User: What surface of the lipoate--protein ligase does this minibinder cover?

Target: MPEILITEKPPGGKLFRVKLRLEGGRIARLRVEGDFFIHPEEALEAIEAVFLGGPATKRAVGEMLDSAVQSHPAQWFGITPDDLKAAIEKGIQEAGHGE

Starting binder: EEELRRLRALFEEFRRELPAALEEEGLAARFTPRDRRELFRDDPFWAALRVFMREIEAAGLSPEERRRALRRFGASVARQWLRRQ

Structure prediction before any mutation:
């Protein structure tokens, strides 16, 4: 399956990208890159890992991200958890519209 | 004013410690002088540095603990910066 690339620049935020691969309706790989920092860095690793094997749905993405954010308190600079959630949802929507 | 002065002083310490942090983590070849210059102009970096400053001011660190914290922070921001590539 090809990698889905979502690039966003939220209002008041910085440019970032989500690299997303889906397999059988589940998230096989997710990476976040861009003009942002997450402190401590372990939270970024946890966020990228939390989605693996999970359902590629809006509800599941919200729950998985909220779980990671709650379990790994961190400061976000440049983007917000909501910015990331919206980008992932867009990637999932794009895949569901595939022809 | 006074916070900005402390932030500039911390930035100078950070800048002095960054090369060692990069060497310790094996990042020196990947994190170029251009990367460093661009990082130092990055608004999110300065916001992160300000939060880091408040953390270390509250922690009461020894000089050695402070230097290690600066190096860990430097390695962290460098790794995150390099993800863009």
């Amino acid at each position: 399956m090809p990698e889905i690339l979502i690039t966003e620049k939220p209002p008041g935020g910085k440019l970032f990208r989500v690299k997303l691969r889906l397999e059988g309706g589940r998230i096989a790989r997710l990476r976040v890159e861009g003009d942002f920092f997450i402190h401590p860095e372990e939270a970024l690793e946890a966020i990228e890992a939390v989605f693996l094997g999970g359902p590629a749905t809006k509800r599941a993405v919200g729950e998985m991200l909220d779980s990671a954010v709650q379990s790994h308190p961190a400061q976000w600079f440049g983007i917000t958890p909501d910015d990331l959630k919206a980008a992932i949802e867009k990637g999932i929507q794009e895949a569901g519209h595939g022809e | 004013e006074e916070e900005l002065r402390r932030l500039r002083a911390l930035f100078e310490e950070f800048r002095r410690e960054l090369p060692a942090a990069l060497e310790e983590e094996g990042l020196a070849a990947r994190f170029t002088p251009r990367d460093r210059r661009e990082l130092f102009r990055d608004d999110p970096f300065w916001a992160a540095l300000r939060v880091f400053m408040r953390e270390i001011e509250a922690a009461g660190l020894s000089p050695e603990e402070r230097r290690r914290a600066l190096r860990r922070f430097g390695a962290s921001v460098a790794r995150q910066w390099l993800r863009r590539q």

Reply: It covers a patch around the target's Phe37, His39 and Phe77, bordered by Lys14, Asp35, Glu41, Leu44 and Glu48, mainly using its third and fourth helices. All structures and binding outcomes here are computed predictions, not assay measurements.

User: Should I expect the binder mutations A48L/L70I to leave binding intact, or change it?

Reply: Change it, for the better, the prediction says. In helix 3, Ala48 touches only the target's Phe77, while leucine also reaches Phe37 and His39, plausibly filling space between the rings. Position 70, in helix 4, has no steady contact either way, though its contribution cannot be separated. This mutant becomes the working design.

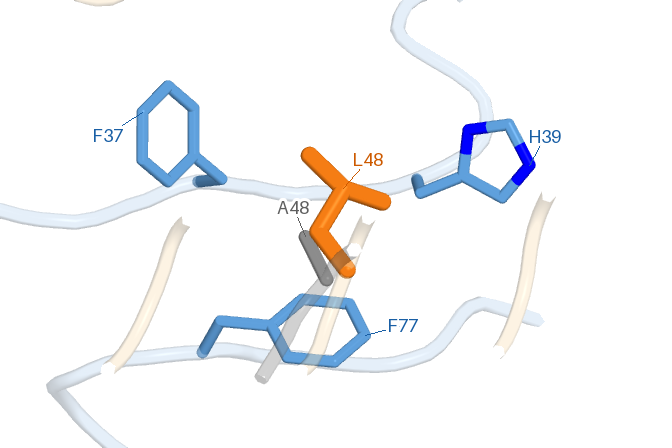
A48L beside the target's Phe37, His39 and Phe77, with the old side chain gray, the new one orange and target residues blue. The close-ups each come from a single predicted structure, whose polar contacts are dashed; a bond that most other predictions lack is treated as absent in the text.

User: Is D42N/V51A expected to be affinity-enhancing or affinity-reducing?

Reply: Expected to be enhancing. The binder's loop residue Asp42 only grazes target Phe37, whereas asparagine hydrogen-bonds to target Asp35, a neighbor that probably suits a neutral amide better than another acid. In helix 3, Ala51 keeps valine's contact with target Phe77 but gives up Gln75. Both mutations carry forward.

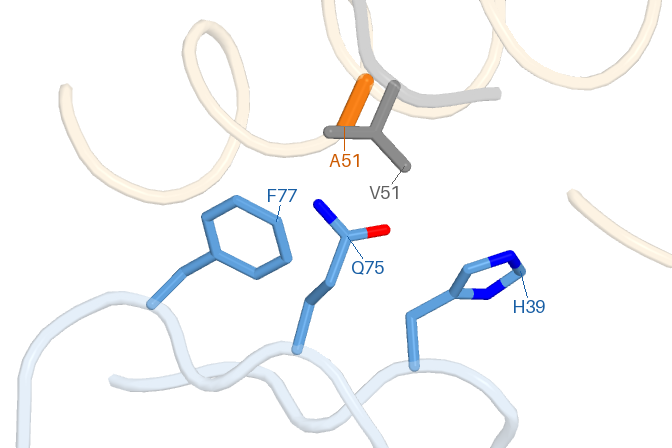
V51A with the target's His39, Gln75 and Phe77.

User: Does A51P/F73H/Q80V leave binding intact?

Reply: No, it is predicted to impair binding severely. The mutant cannot be placed reliably, so its contacts are unknown. Proline may distort helix 3, and valine cannot make the side-chain hydrogen bond that helix 4's Gln80 offers the backbone of target Ile38. Phe73, in the same helix, only brushes target His39 beforehand. The working design stays.

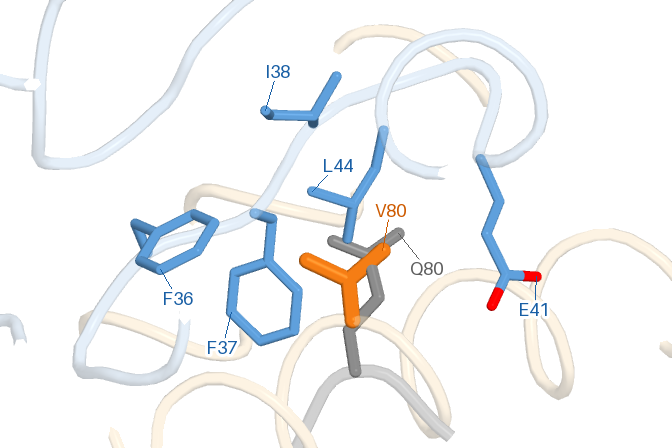
Q80V, laid onto the earlier design's pose, with the target's Phe36, Phe37, Ile38, Glu41 and Leu44.

User: Assess whether A51D/V77L is likely to gain or lose affinity.

Reply: Likely to lose a great deal. Asp51 gains a hydrogen bond to target Gln75 but puts a charge against Phe77, which may be costly to shield from water. In helix 4, Leu77 meets target Phe37 as valine does, while binder Gln80 loses target Leu44. Neither mutation is kept.

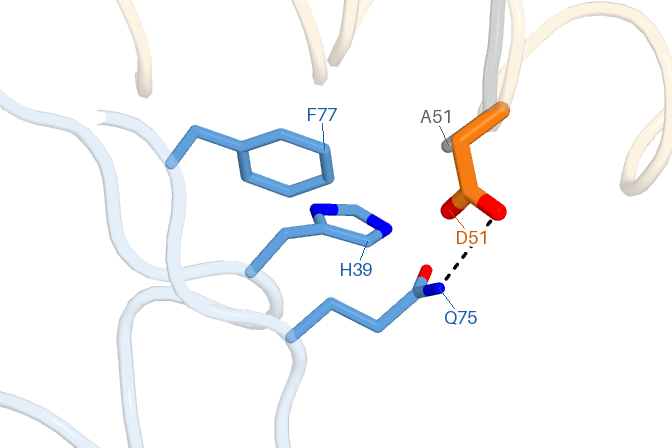
A51D with the target's His39, Gln75 and Phe77.

User: Should I expect A51Y/E55Q/R83P to change binding?

Reply: It should leave binding about the same. Tyr51 spreads across the target's His39, Gln75 and Phe77, and Gln55, also in helix 3, preserves the hydrogen bond to His39. Near the end of helix 4, proline removes Arg83's salt bridge to target Glu48, but also its likely repulsion from Arg31. Gains and losses may cancel. The working design is unchanged.

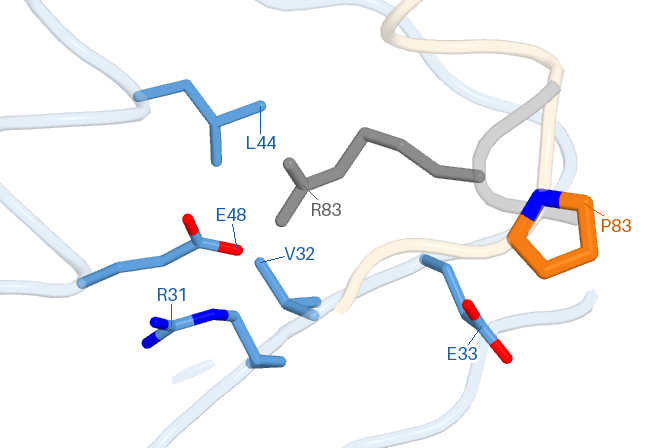
R83P with the target's Arg31, Val32, Glu33, Leu44 and Glu48.

User: Is N42T/A47L/F52K expected to enhance or reduce affinity?

Reply: Expected to reduce it sharply, so it is dropped. Thr42 loses the hydrogen bond to target Asp35. In helix 3, Leu47 meets only target Phe77, as alanine does, and position 52 stays at the fringe of target His39. Replacing its phenylalanine with a charge might disturb the binder's own packing.

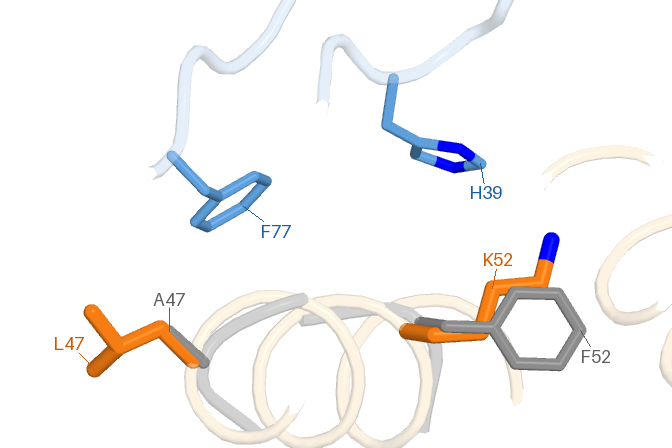
A47L and F52K with the target's His39 and Phe77.

User: Does E2D/E23R/P44V leave binding intact?

Reply: Yes, and the prediction improves. Early in helix 3, Pro44 rests on the target's Lys14, Phe37, Phe77 and Gly78. Valine trades Gly78 for Asp35 and Phe36, perhaps fitting its branched side chain more closely against this loop. The helix 1 mutations make no steady target contact, but could act indirectly. All three join the working design.

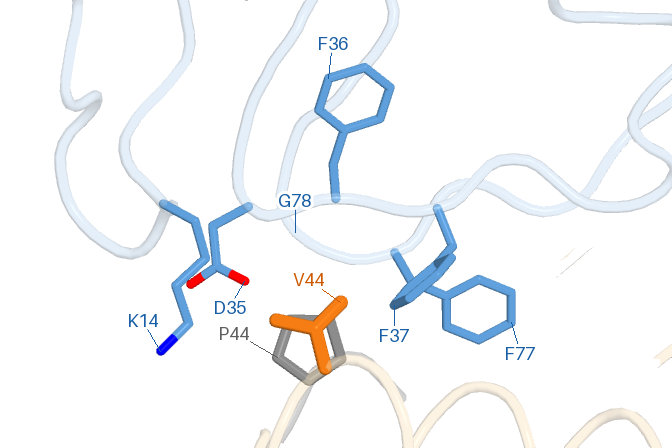
P44V with the target's Lys14, Asp35, Phe36, Phe37, Phe77 and Gly78.

User: Is L48N/R83M likely to gain or lose affinity?

Reply: Likely to lose heavily, and it is discarded. No trustworthy complex emerges. Methionine cannot form Arg83's salt bridge to target Glu48, but the Pro83 mutant manages without it. That casts suspicion on Asn48, a polar group replacing leucine among the target's rings.

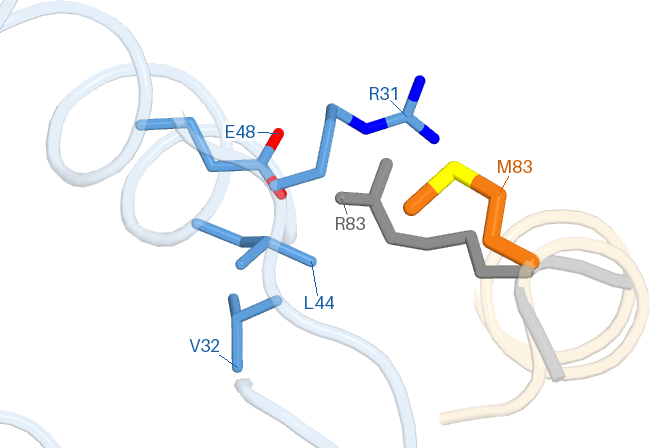
R83M, laid onto the earlier design's pose, with the target's Arg31, Val32, Leu44 and Glu48.

User: Should I expect F45H/L48F to leave binding intact, or change it?

Reply: Change it, for the worse, in the model. His45 in helix 3 still meets target Phe37, and Phe48 keeps leucine's partners, but binder Ser76 and Gln80 lose packing on target Glu41 and Leu44, respectively. Histidine may be too polar, or the larger ring at 48 may nudge helix 4. Neither stays.

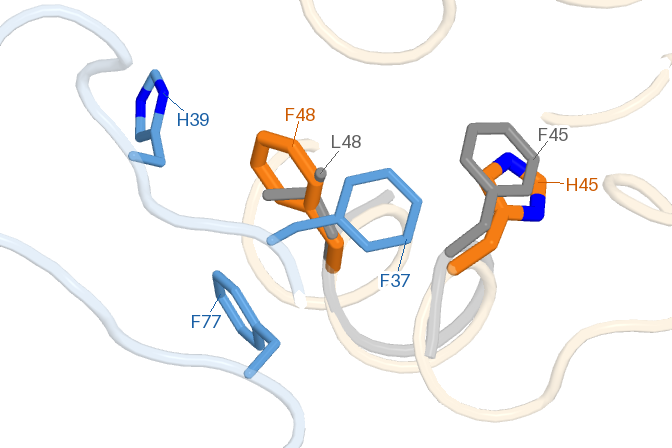
F45H and L48F with the target's Phe37, His39 and Phe77.

User: Is V44R/R83H expected to be enhancing or reducing?

Reply: Expected to be strongly reducing. Arg44 gains a salt bridge to target Asp35 but brings positive charge near target Lys14, which loses its salt bridge with binder Asp43. His83 only skims target Glu48. The new ion pair apparently cannot repay these losses, and the working design stands.

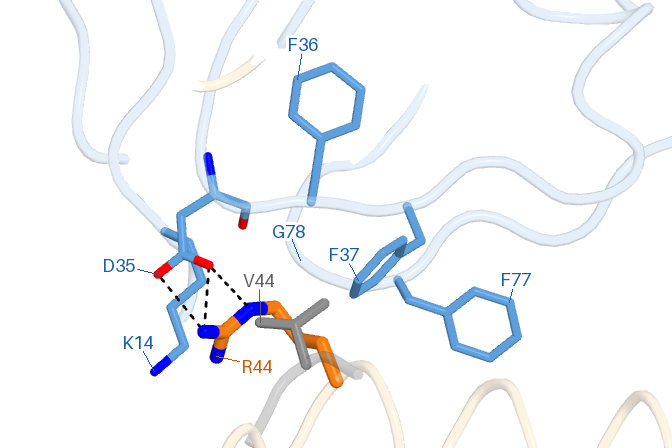
V44R with the target's Lys14, Asp35, Phe36, Phe37, Phe77 and Gly78.

User: Does N42D/D43I/R84F leave binding intact?

Reply: No, predicted binding weakens. Asp42 replaces a hydrogen bond to target Asp35 with like charges, and Ile43 in helix 3 forfeits the salt bridge to target Lys14. Ending helix 4, Phe84 lies along target Glu33 to Asp35 without arginine's hydrogen bond to the Gly34 backbone. This polar rim probably prefers polar partners. The mutant is set aside.

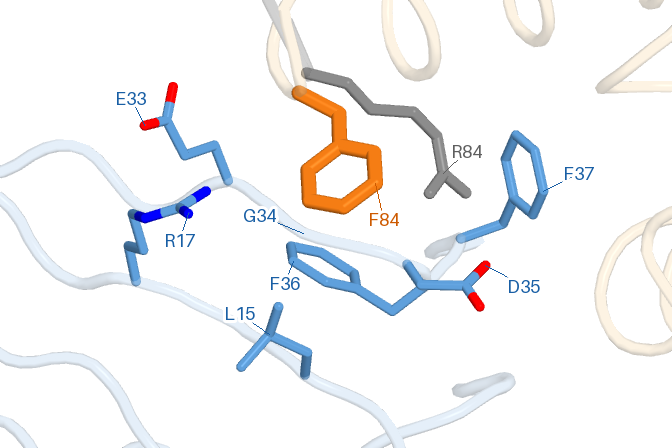
R84F with the target's Leu15, Arg17 and Glu33 through Phe37.

User: Assess whether L48Y/S76F is likely to gain or lose affinity.

Reply: Likely to lose substantially, so neither is adopted. Tyr48 keeps leucine's partners and adds a hydrogen bond to target His39. In helix 4, Phe76 gives up serine's hydrogen bond to target Glu41, and binder Gln80 loses that glutamate too. The rings may crowd the interface.

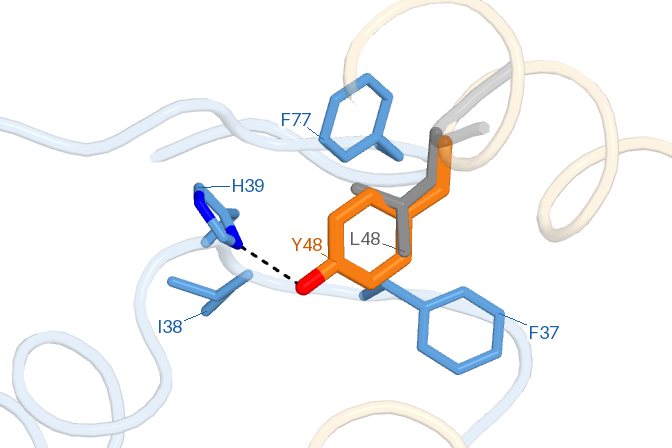
L48Y with the target's Phe37, Ile38, His39 and Phe77.

User: Should I expect L48I/F52P to change binding?

Reply: Yes, it is predicted to become much worse. Ile48 touches the same target residues as leucine, and Pro52 loses only a glancing contact with target His39, so the contacts explain little. Proline within helix 3 plausibly disrupts its backbone hydrogen bonding. The working design holds.

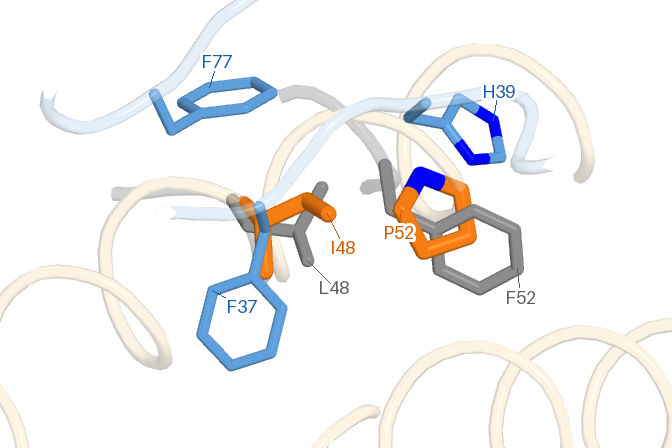
L48I and F52P with the target's Phe37, His39 and Phe77.

User: Is A47G/S76G expected to enhance or reduce affinity?

Reply: Expected to reduce it. Gly47 retains little of alanine's contact with target Phe77, and Gly76 cannot make serine's hydrogen bond to target Glu41. Glycine also tends to loosen helices, which may add to the cost. Neither is retained.

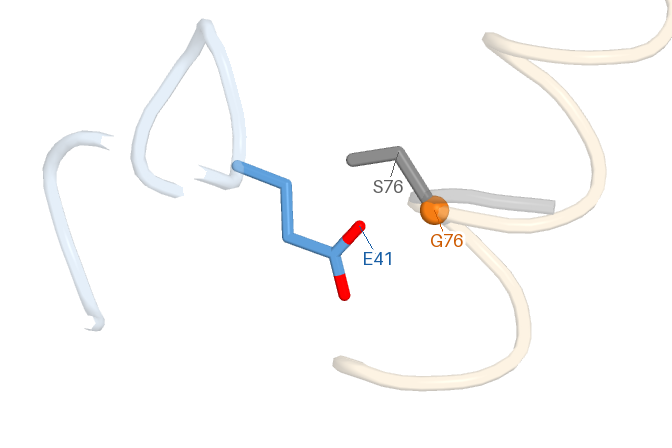
S76G with the target's Glu41.

User: Does N42F/A47G/F73A leave binding intact?

Reply: No, it impairs modelled binding and is dropped. Phe42 lies against the target's Asp35 and Phe37 but lacks asparagine's hydrogen bond, and binder Phe45 loses Phe37, perhaps displaced by the new ring. Gly47 again nearly leaves target Phe77, while Ala73 gives up a faint touch on target His39.

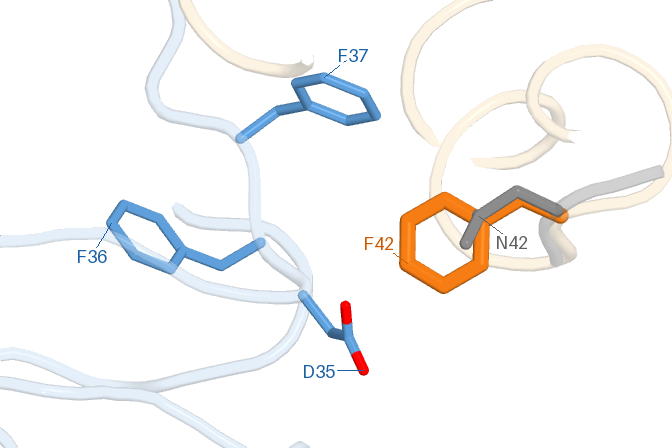
N42F with the target's Asp35, Phe36 and Phe37.

User: Is F45D/F73I likely to gain or lose affinity?

Reply: Likely to lose a lot. Asp45 scarcely reaches target Phe37, where phenylalanine packs, and binder Asn42 loses its hydrogen bond to target Asp35. An acid probably suits neither the ring nor the nearby negative charge. Ile73 has no steady target contact. The working design remains.

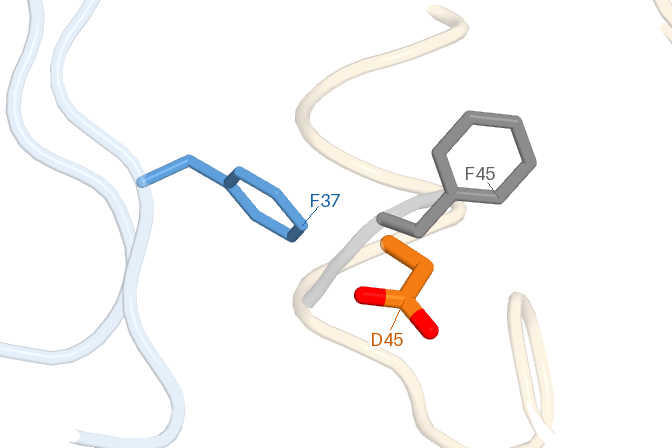
F45D with the target's Phe37.

User: Should I expect S76Y/R84Q to leave binding intact, or change it?

Reply: Expect a large change for the worse, so it is not kept. Gln84 preserves arginine's contacts with target Gly34. Tyr76 trades serine's hydrogen bond to target Glu41 for one to the Ile38 backbone and reaches Phe37, which binder Phe45 loses. Bulk at 76 is a plausible cause, though untested alone.

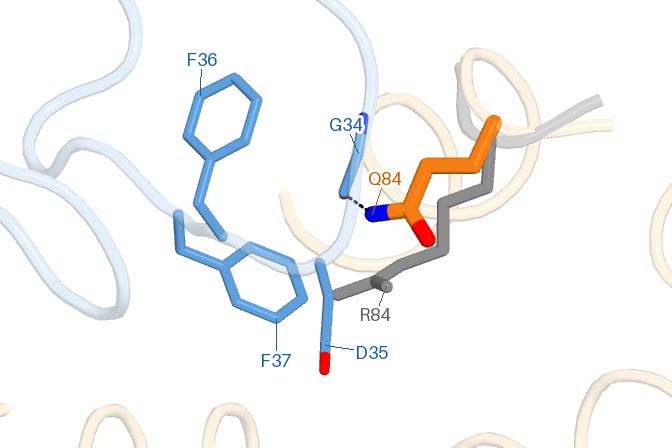
R84Q with the target's Gly34, Asp35, Phe36 and Phe37.

User: Which design comes out best?

Reply: The one carrying E2D/E23R/D42N/P44V/A48L/V51A/L70I, predicted to bind far better than the start, with a confidently modelled interface.

Best binder: EDELRRLRALFEEFRRELPAALREEGLAARFTPRDRRELFRNDVFWALLRAFMREIEAAGLSPEERRRAIRRFGASVARQWLRRQ

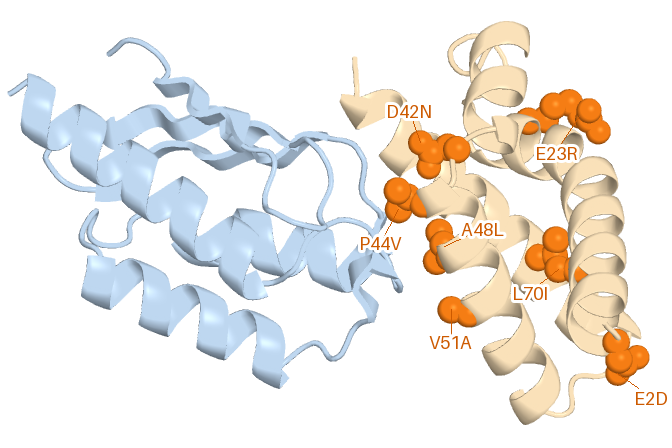
The final complex, with the target pale blue, the binder pale orange and side chains differing from the start as orange spheres.

User: What does this target want from a binder?

Reply: The predictions favor nonpolar cover for the target's Phe37 and Phe77, supplied by binder Val44, Phe45, Ala47, Leu48 and Val77. Position 51 appears to accept alanine or tyrosine.

Around that center they favor matched polar partners: binder Asn42 for target Asp35, Asp43 for Lys14, Glu55 or glutamine for His39, Ser76 and Arg79 for Glu41, and Gln80 and Arg84 for the backbones of Ile38 and Gly34. Binder Arg83 appears replaceable in some settings.

They disfavor charges at binder positions 44, 45 and 51, rings at 48 and 76, and proline or glycine midway along the contacting helices. Because every mutant combines mutations, these preferences remain inferences.